The binder covered a patch of strands and adjoining loops on a MoaD/ThiS family protein from Aminivibrio, a surface of aromatic and aliphatic side chains with some basic ones among them.

Target sequence: MQYTVRFFGVLAMNLGVTSGEAVVLELPENPVYGDVLDGIRERFAGHIPPSMWDEEAGCLHRGILAFGADGKFLARNRDLPLPGGGEVRFHLPLSGG

Starting binder, a 71-residue minibinder: SMKEETAKYIIAAFIYGVLRDESLKSVDDVYKALNKLEPGTKEKIKRMAKEHVRKNYPDLAEEADKIIDAL

Structure prediction before any mutation:
């Protein structure tokens, strides 16, 4: 299935996309947050700075804030159900966006 | 609007980083926490948020000023 994510500020710059640009991922049916994280890693393979990824957790770095279009924050838990609004947004709160 | 919504979330993400309170679980929680602060501290953070948007998101600066002034 297709799912939308957006990256803002320096995260977008590091990934080579425009801040706030819709990035469409191909995910399995009935996806969970871990499927989104895996989709990001696959979509940007070779371009993710090591500082953006936590290999042990299988998640983005703990400094990255993730939330849905409903404004609810996502914990760093791969098993989370996806938020309402059909997308996840990513920010780095204290570093240029 | 898309511009207003985008600015609102950018502002909230910045304030979240300043507050450093992991108990906050949503954009709405961030704004509620800001409004509970001492007025001087709240105004300082509002100024910091305006500077952040002007520096990093200049095309949103006018919309962000309106949002921040209403907080």
């Amino acid at each position: 299935m297709q799912y939308t994510v957006r990256f803002f500020g320096v995260l977008a710059m590091n990934l080579g996309v425009t801040s706030g640009e819709a990035v469409v991922l191909e995910l399995p049916e009935n996806p969970v947050y871990g499927d989104v994280l895996d989709g990001i890693r696959e979509r940007f393979a070779g371009h993710i700075p090591p500082s953006m990824w936590d290999e042990e957790a299988g998640c983005l770095h703990r400094g990255i804030l993730a939330f849905g279009a409903d404004g609810k924050f996502l914990a760093r838990n791969r098993d989370l159900p996806l938020p309402g609004g059909g997308e996840v947004r990513f920010h780095l709160p204290l570093s240029g966006g | 609007s898309m511009k207003e919504e985008t600015a609102k979330y950018i502002i909230a993400a910045f304030i979240y980083g300043v507050l450093r309170d992991e108990s906050l679980k949503s954009v709405d929680d961030v704004y509620k926490a800001l409004n509970k602060l001492e007025p001087g501290t709240k105004e300082k953070i509002k100024r910091m948020a305006k500077e952040h948007v002007r520096k990093n998101y200049p095309d949103l600066a006018e919309e962000a000023d309106k949002i921040i002034d209403a907080l």

The binder's first helix lay across the target's Phe8, Leu65, Phe67, Arg89 and His91, while the following loop and second helix met the target's Gly71 and Phe73. All structures here came from modelling, and all binding effects were predicted from them rather than measured. Each trial was built on and compared with the working design, the best binder up to that point.

## Trial 1: Ser26Ala

Binder Ser26, in the loop before helix 2, only brushed the target's Gly71, Lys72 and Phe73. Swapping it for alanine had a strongly negative predicted effect, and no reliable pose emerged. Such light contacts hardly explain this, but serines often cap the start of a helix, so the hydroxyl may have held the binder's own shape.

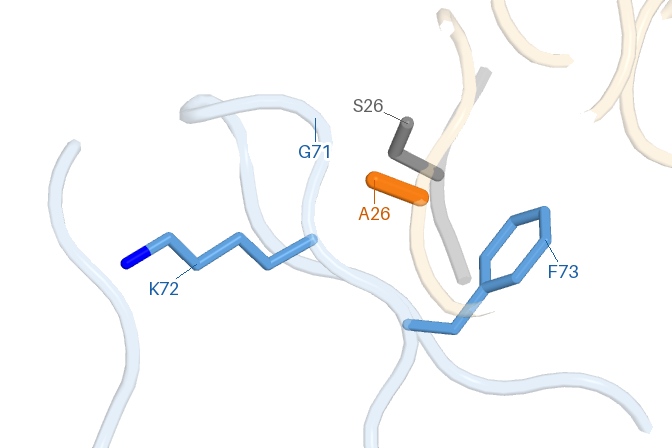
Ser26Ala beside target Gly71, Lys72 and Phe73, with the old side chain gray, the new one orange and target residues blue. These views use one predicted model apiece and draw its polar contacts as dashes; the discussion ignores those that don't recur across predictions.

## Trial 2: Ser26Trp

Tryptophan replaced the same lightly touching serine. The predicted effect was negative. The indole lay against target Asp70, Gly71 and Lys72, and binder Tyr57 traded its hydrogen bond to target Gly9 for packing, while binder Ile10 left target Phe8. The added surface apparently did not repay the shift or the loss of the possible cap.

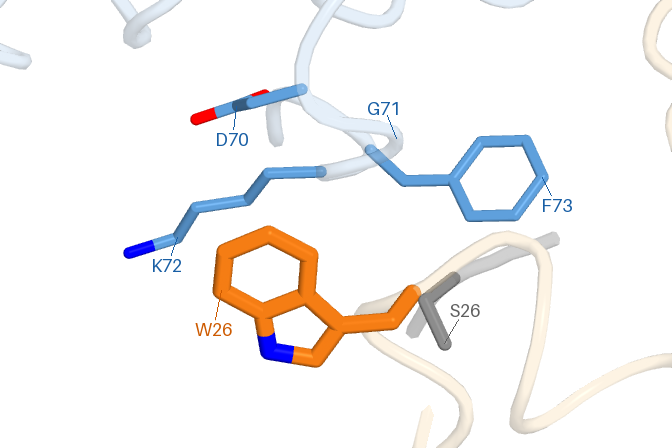
Ser26Trp with target Asp70, Gly71, Lys72 and Phe73.

## Trial 3: Ser26Pro + Asn56Asp

These swaps altered the loop serine and binder Asn56, which rested on target Gly96 from helix 3. Together they had a large negative predicted effect, leaving the placement uncertain. Proline cannot cap as serine does, though the new charge may also have mattered.

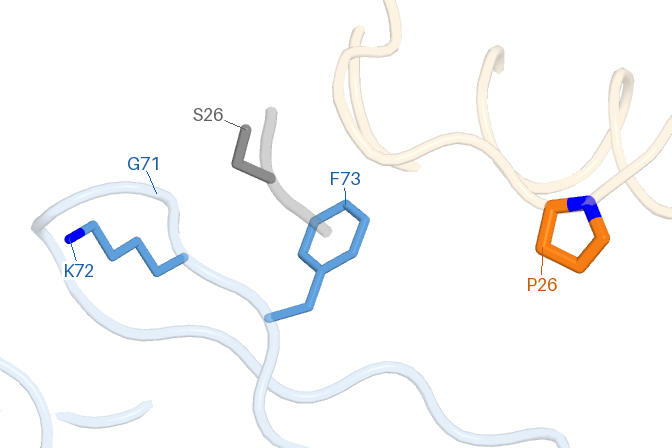
Ser26Pro, laid onto the earlier pose, near target Gly71, Lys72 and Phe73.

## Trial 4: Glu5Thr

Binder Glu5, in helix 1, formed a salt bridge with target Arg89. Threonine gave a positive predicted effect and entered the working design. It scarcely reached the arginine, which now hydrogen-bonded to binder Thr6. Shortening the side chain perhaps freed Arg89 for this neighbouring partner.

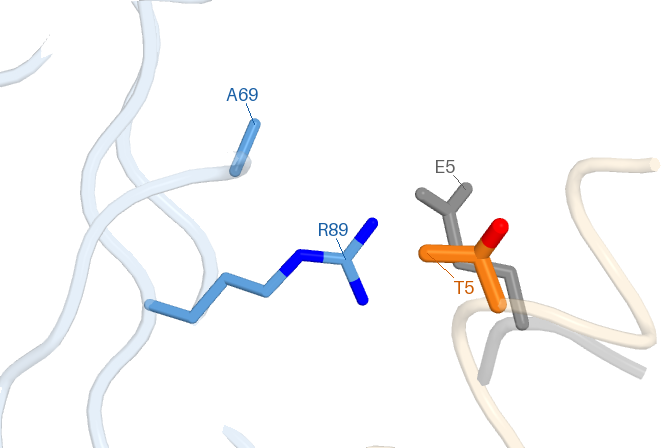
Glu5Thr with target Ala69 and Arg89.

## Trial 5: Thr6Gln + Ala13Tyr

In helix 1, Thr6 touched target Phe8 and bonded to Arg89, while Ala13 sat against target His91. The predicted effect of swapping both was sharply negative, with no dependable pose. Tyrosine may have been too bulky between helix and strands, but glutamine could share the blame.

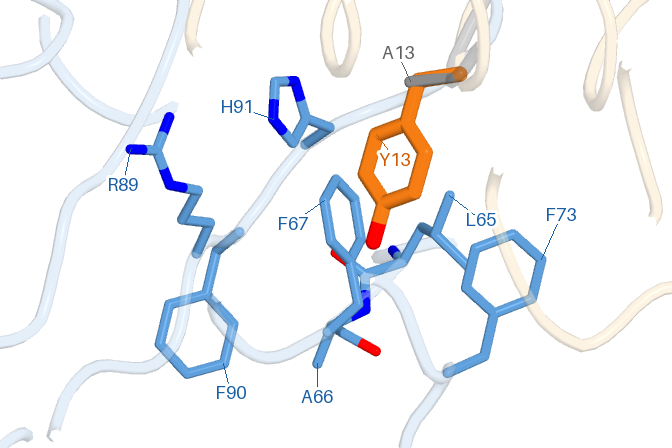
Ala13Tyr, laid onto the earlier pose, among target Leu65, Phe67, Phe73 and His91.

## Trial 6: Tyr9Pro + Val30Ser

Binder Tyr9 contacted target Phe67, Ala69, Gly71 and Arg89, hydrogen-bonding to the Ala69 backbone; Val30, in helix 2, leaned on target Phe73. The pair's predicted effect was negative. Pro9 touched target Phe8, Phe67 and Arg89, but Ser30 only grazed Phe73, and binder Thr6 lost its contacts. Binder Val27 did gain Phe73. A proline-strained helix or a thinner hydrophobic contact could explain the result.

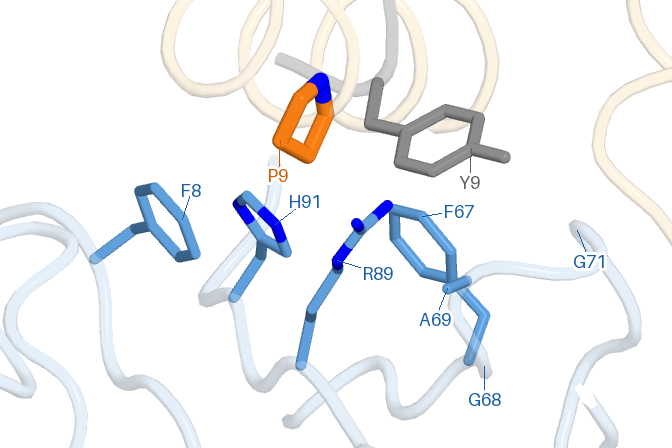
Tyr9Pro with target Phe8, Phe67, Ala69 and Arg89.

## Trial 7: Lys25Gln + Tyr57His

Both positions lay in binder loops. Lys25 made a backbone-to-backbone hydrogen bond with target Phe73, and Tyr57 bonded to the backbone of target Gly9 and Gly96 while resting on Gly97. The predicted effect was neutral, so the working design stood. Gln25 kept the main-chain bond, which needs no particular side chain, and His57 bonded to the Gly97 backbone.

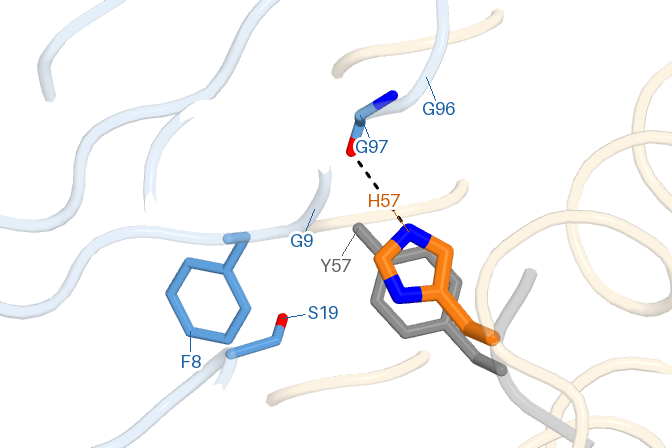
Tyr57His near target Gly9, Gly96 and Gly97.

## Trial 8: Met2Gln

Binder Met2, at the start of helix 1, made only glancing contact with target Arg6. Glutamine had a negligible predicted effect and was not kept. Its contact was just as faint, suggesting a position outside the interface proper.

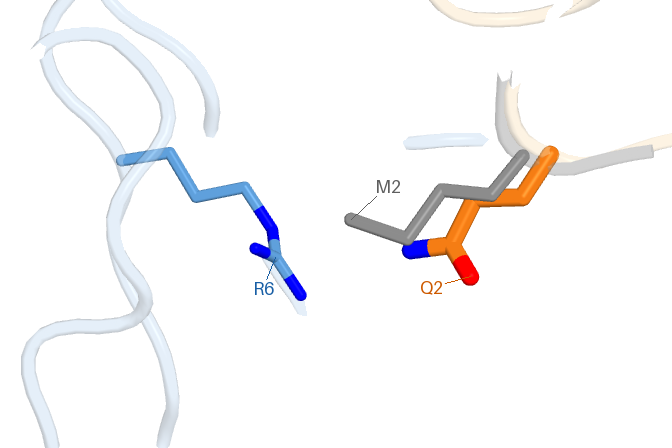
Met2Gln beside target Arg6.

## Trial 9: Ile10Leu + Lys25Arg

Binder Ile10 rested on target Phe8, and Lys25 held the backbone bond to target Phe73. For these two conservative swaps, the predicted effect was negative. Leu10 reached both Phe8 and target His91 and Arg25 kept the bond, but binder Val27 came off target Phe67. Either swap might have nudged the binder out of its seat.

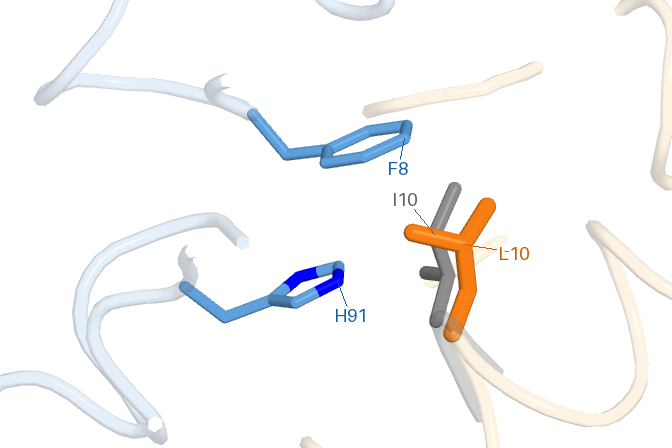
Ile10Leu with target Phe8 and His91.

## Trial 10: Thr6Asp + Lys66Ala

Binder Thr6 engaged target Phe8 and Arg89, whereas binder Lys66, in helix 4, had no lasting target contact. The predicted effect was essentially nil, and neither swap was retained here. Asp6 stayed on Phe8 and formed a salt bridge with Arg89, while Ala66 remained out of contact. An exposed ion pair may be worth little more than the hydrogen bond it replaces.

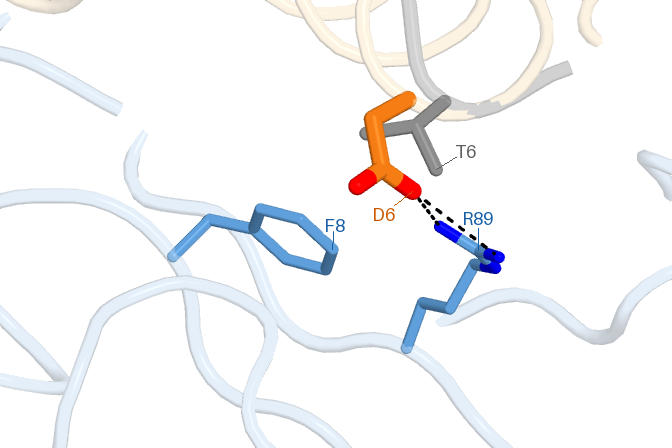
Thr6Asp with target Phe8 and Arg89.

## Trial 11: Tyr16Trp + Val27Asn

Binder Tyr16 lay on target Leu65 and Phe73; Val27 nestled against target Phe67 and Gly71 and shared a backbone hydrogen bond with the latter. A strongly negative predicted effect followed, and the model could not settle on a pose. A larger ring might crowd this hydrophobic patch and an amide might suit it poorly, but the two were not separated.

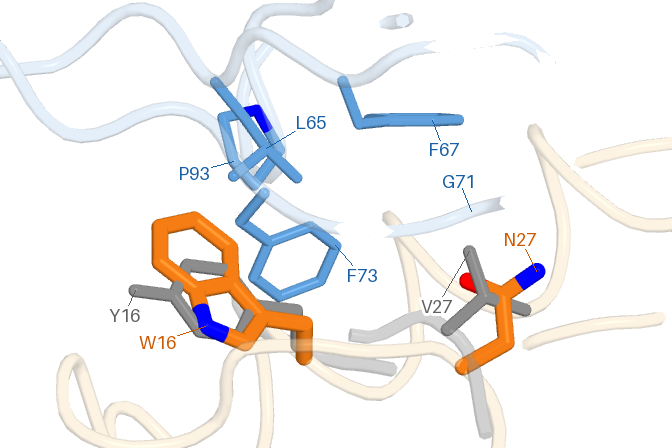
Tyr16Trp + Val27Asn, laid onto the earlier pose, with target Leu65, Phe67, Gly71 and Phe73.

## Trial 12: Tyr16Asn

This swap changed only the helix 1 tyrosine covering target Leu65 and Phe73. Its predicted effect was heavily negative, with no trustworthy pose. A short, polar asparagine presumably could not replace the ring's fit against those nonpolar side chains.

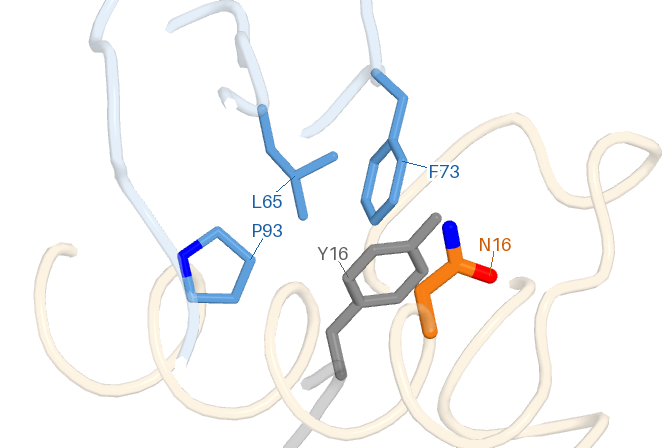
Tyr16Asn near target Leu65, Phe73 and Pro93.

## Trial 13: Lys25Ala + Ser26Arg

Binder Lys25 bonded through its backbone to target Phe73, and Ser26 skimmed the same target loop. The predicted effect was large and negative, and the binder had no clear placement. Losing the serine would fit the earlier trials, although alanine at 25 was never tested alone.

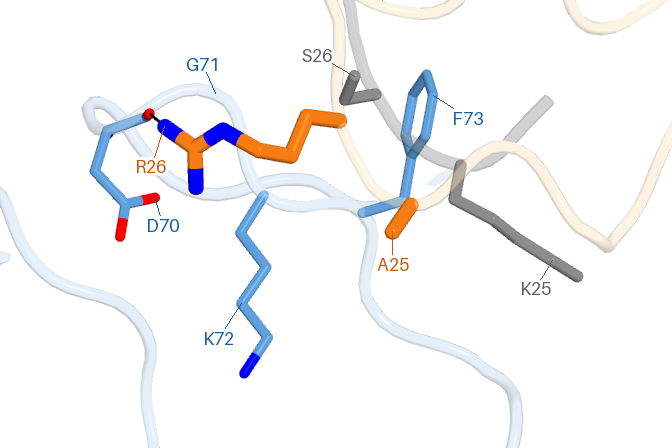
Lys25Ala + Ser26Arg beside target Asp70, Gly71, Lys72 and Phe73.

## Trial 14: Tyr57His

Here histidine alone replaced the binder tyrosine that reached target Gly9, Gly96 and Gly97. The predicted effect was neutral, and tyrosine stayed. His57 merely brushed target Phe8, Gly9 and Ser19, so the tyrosine's hydrogen bonds probably contributed little.

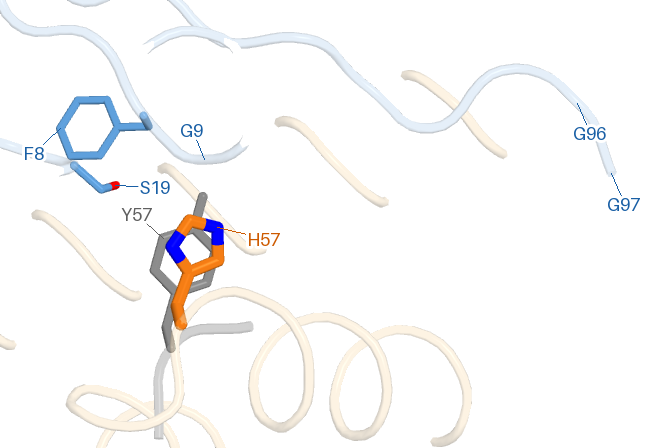
Tyr57His with target Phe8, Gly9 and Ser19.

## Trial 15: Ser26Tyr

Tyrosine took the place of the binder serine skirting target Gly71, Lys72 and Phe73. This had a strongly negative predicted effect and yielded no convincing pose. Its hydroxyl would be too far from the backbone to cap the helix. Why tryptophan had fared less badly was unclear.

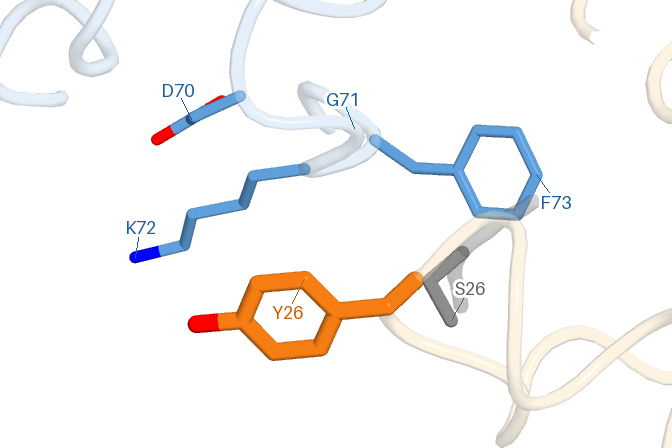
Ser26Tyr near target Asp70, Gly71, Lys72 and Phe73.

## Trial 16: Tyr9Met + Ala13Leu

Binder Tyr9 spanned target Phe67, Ala69, Gly71 and Arg89, and Ala13, a turn further along, met target His91. In combination the swaps had a severely negative predicted effect, with no credible pose. Leucine, like tyrosine before it, may have overfilled position 13, though methionine's part was unknown.

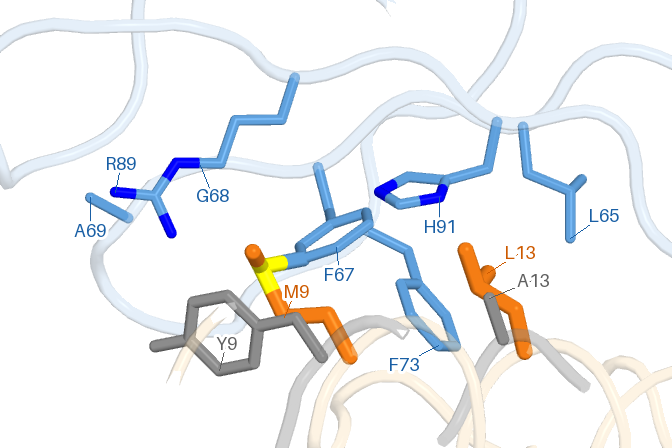
Tyr9Met + Ala13Leu among target Leu65, Phe67, Ala69, Arg89 and His91.

## Trial 17: Leu24Trp

Binder Leu24, in the loop after helix 1, hardly touched target Phe73. With tryptophan the predicted effect was negative. The indole did settle against Phe73, so the contacts offered no explanation; it may have strained the binder's loop.

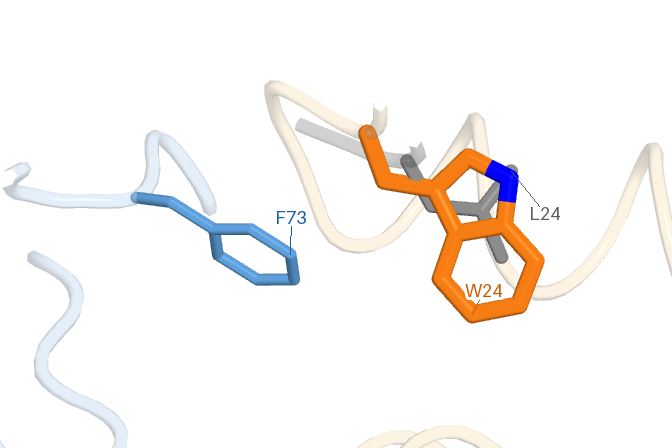
Leu24Trp beside target Phe73.

## Trial 18: Ala13Thr

Threonine replaced the binder alanine facing target His91. The predicted effect was positive, and the swap joined the working design. Thr13 touched target Leu65 and Phe67 as well as His91, and binder Ser26 closed onto target Lys72, while binder Tyr9 lost its packing against target Ala69 and Gly71. A small branched side chain seemed to fill a gap without crowding it.

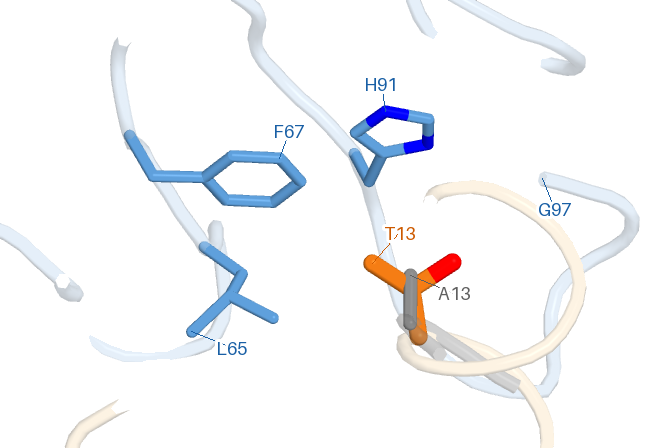
Ala13Thr with target Leu65, Phe67 and His91.

## Trial 19: Thr6Asp + Tyr9Asn

Binder Thr6 still touched target Phe8 and bonded to Arg89; Tyr9 lay on target Phe67 and Arg89 and bonded to the Ala69 backbone. The pair had a positive predicted effect and was carried forward. Asp6 kept only Phe8, Asn9 kept only Phe67, and binder Tyr57 gained packing on target Gly9. These sparser contacts did not explain the gain. A smaller residue at 9 perhaps let the helix settle beside Thr13, but neither swap was isolated.

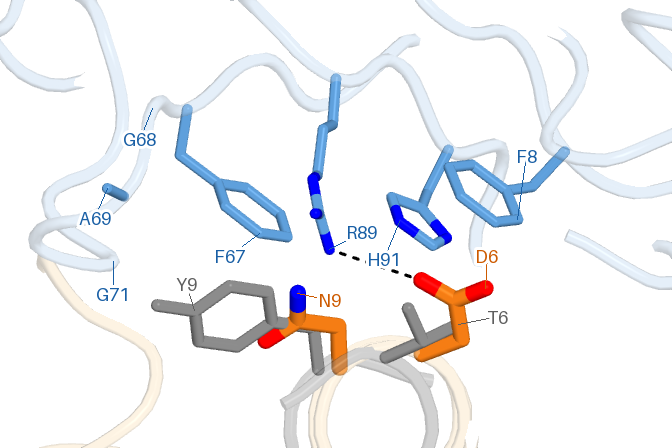
Thr6Asp + Tyr9Asn with target Phe8, Phe67, Ala69 and Arg89.

## The final design

The best design carried Glu5Thr + Thr6Asp + Tyr9Asn + Ala13Thr, all in helix 1. Its interface was confidently modelled, and its predicted binding was far better than the starting binder's.

Final sequence: SMKETDAKNIIATFIYGVLRDESLKSVDDVYKALNKLEPGTKEKIKRMAKEHVRKNYPDLAEEADKIIDAL

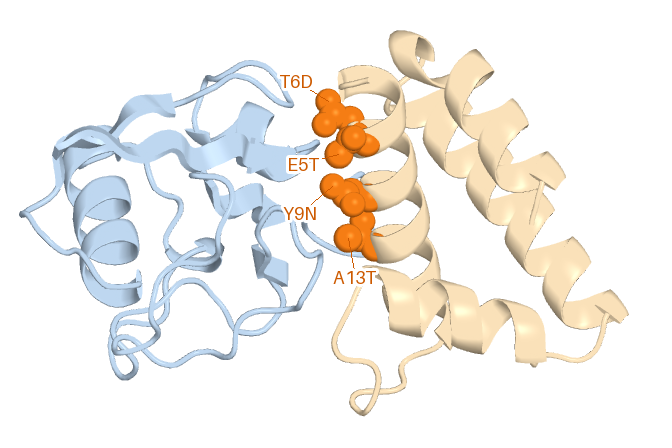
The final complex, with the target pale blue, the binder pale orange and side chains that differ from the start as orange spheres.

The predictions favored close cover of the target's Leu65, Phe67, Phe73 and His91. On the binder, that meant a small branched threonine at 13, tyrosine at 16, and nonpolar valines at 27 and 30, although the valines were changed only in pairs with other swaps. Backbone bonds from binder positions 25 and 27 held target Phe73 and Gly71, and binder Phe14 rested on target Leu94.

Near target Phe8 and Arg89, the predictions favored short polar side chains at binder positions 5, 6 and 9, with no need for a salt bridge. Positions 2 and 57 tolerated the swaps tried. They argued against replacing Ser26, shrinking Tyr16 or putting tryptophan at 24, and more tentatively against bulk at 13 or proline within helix 1.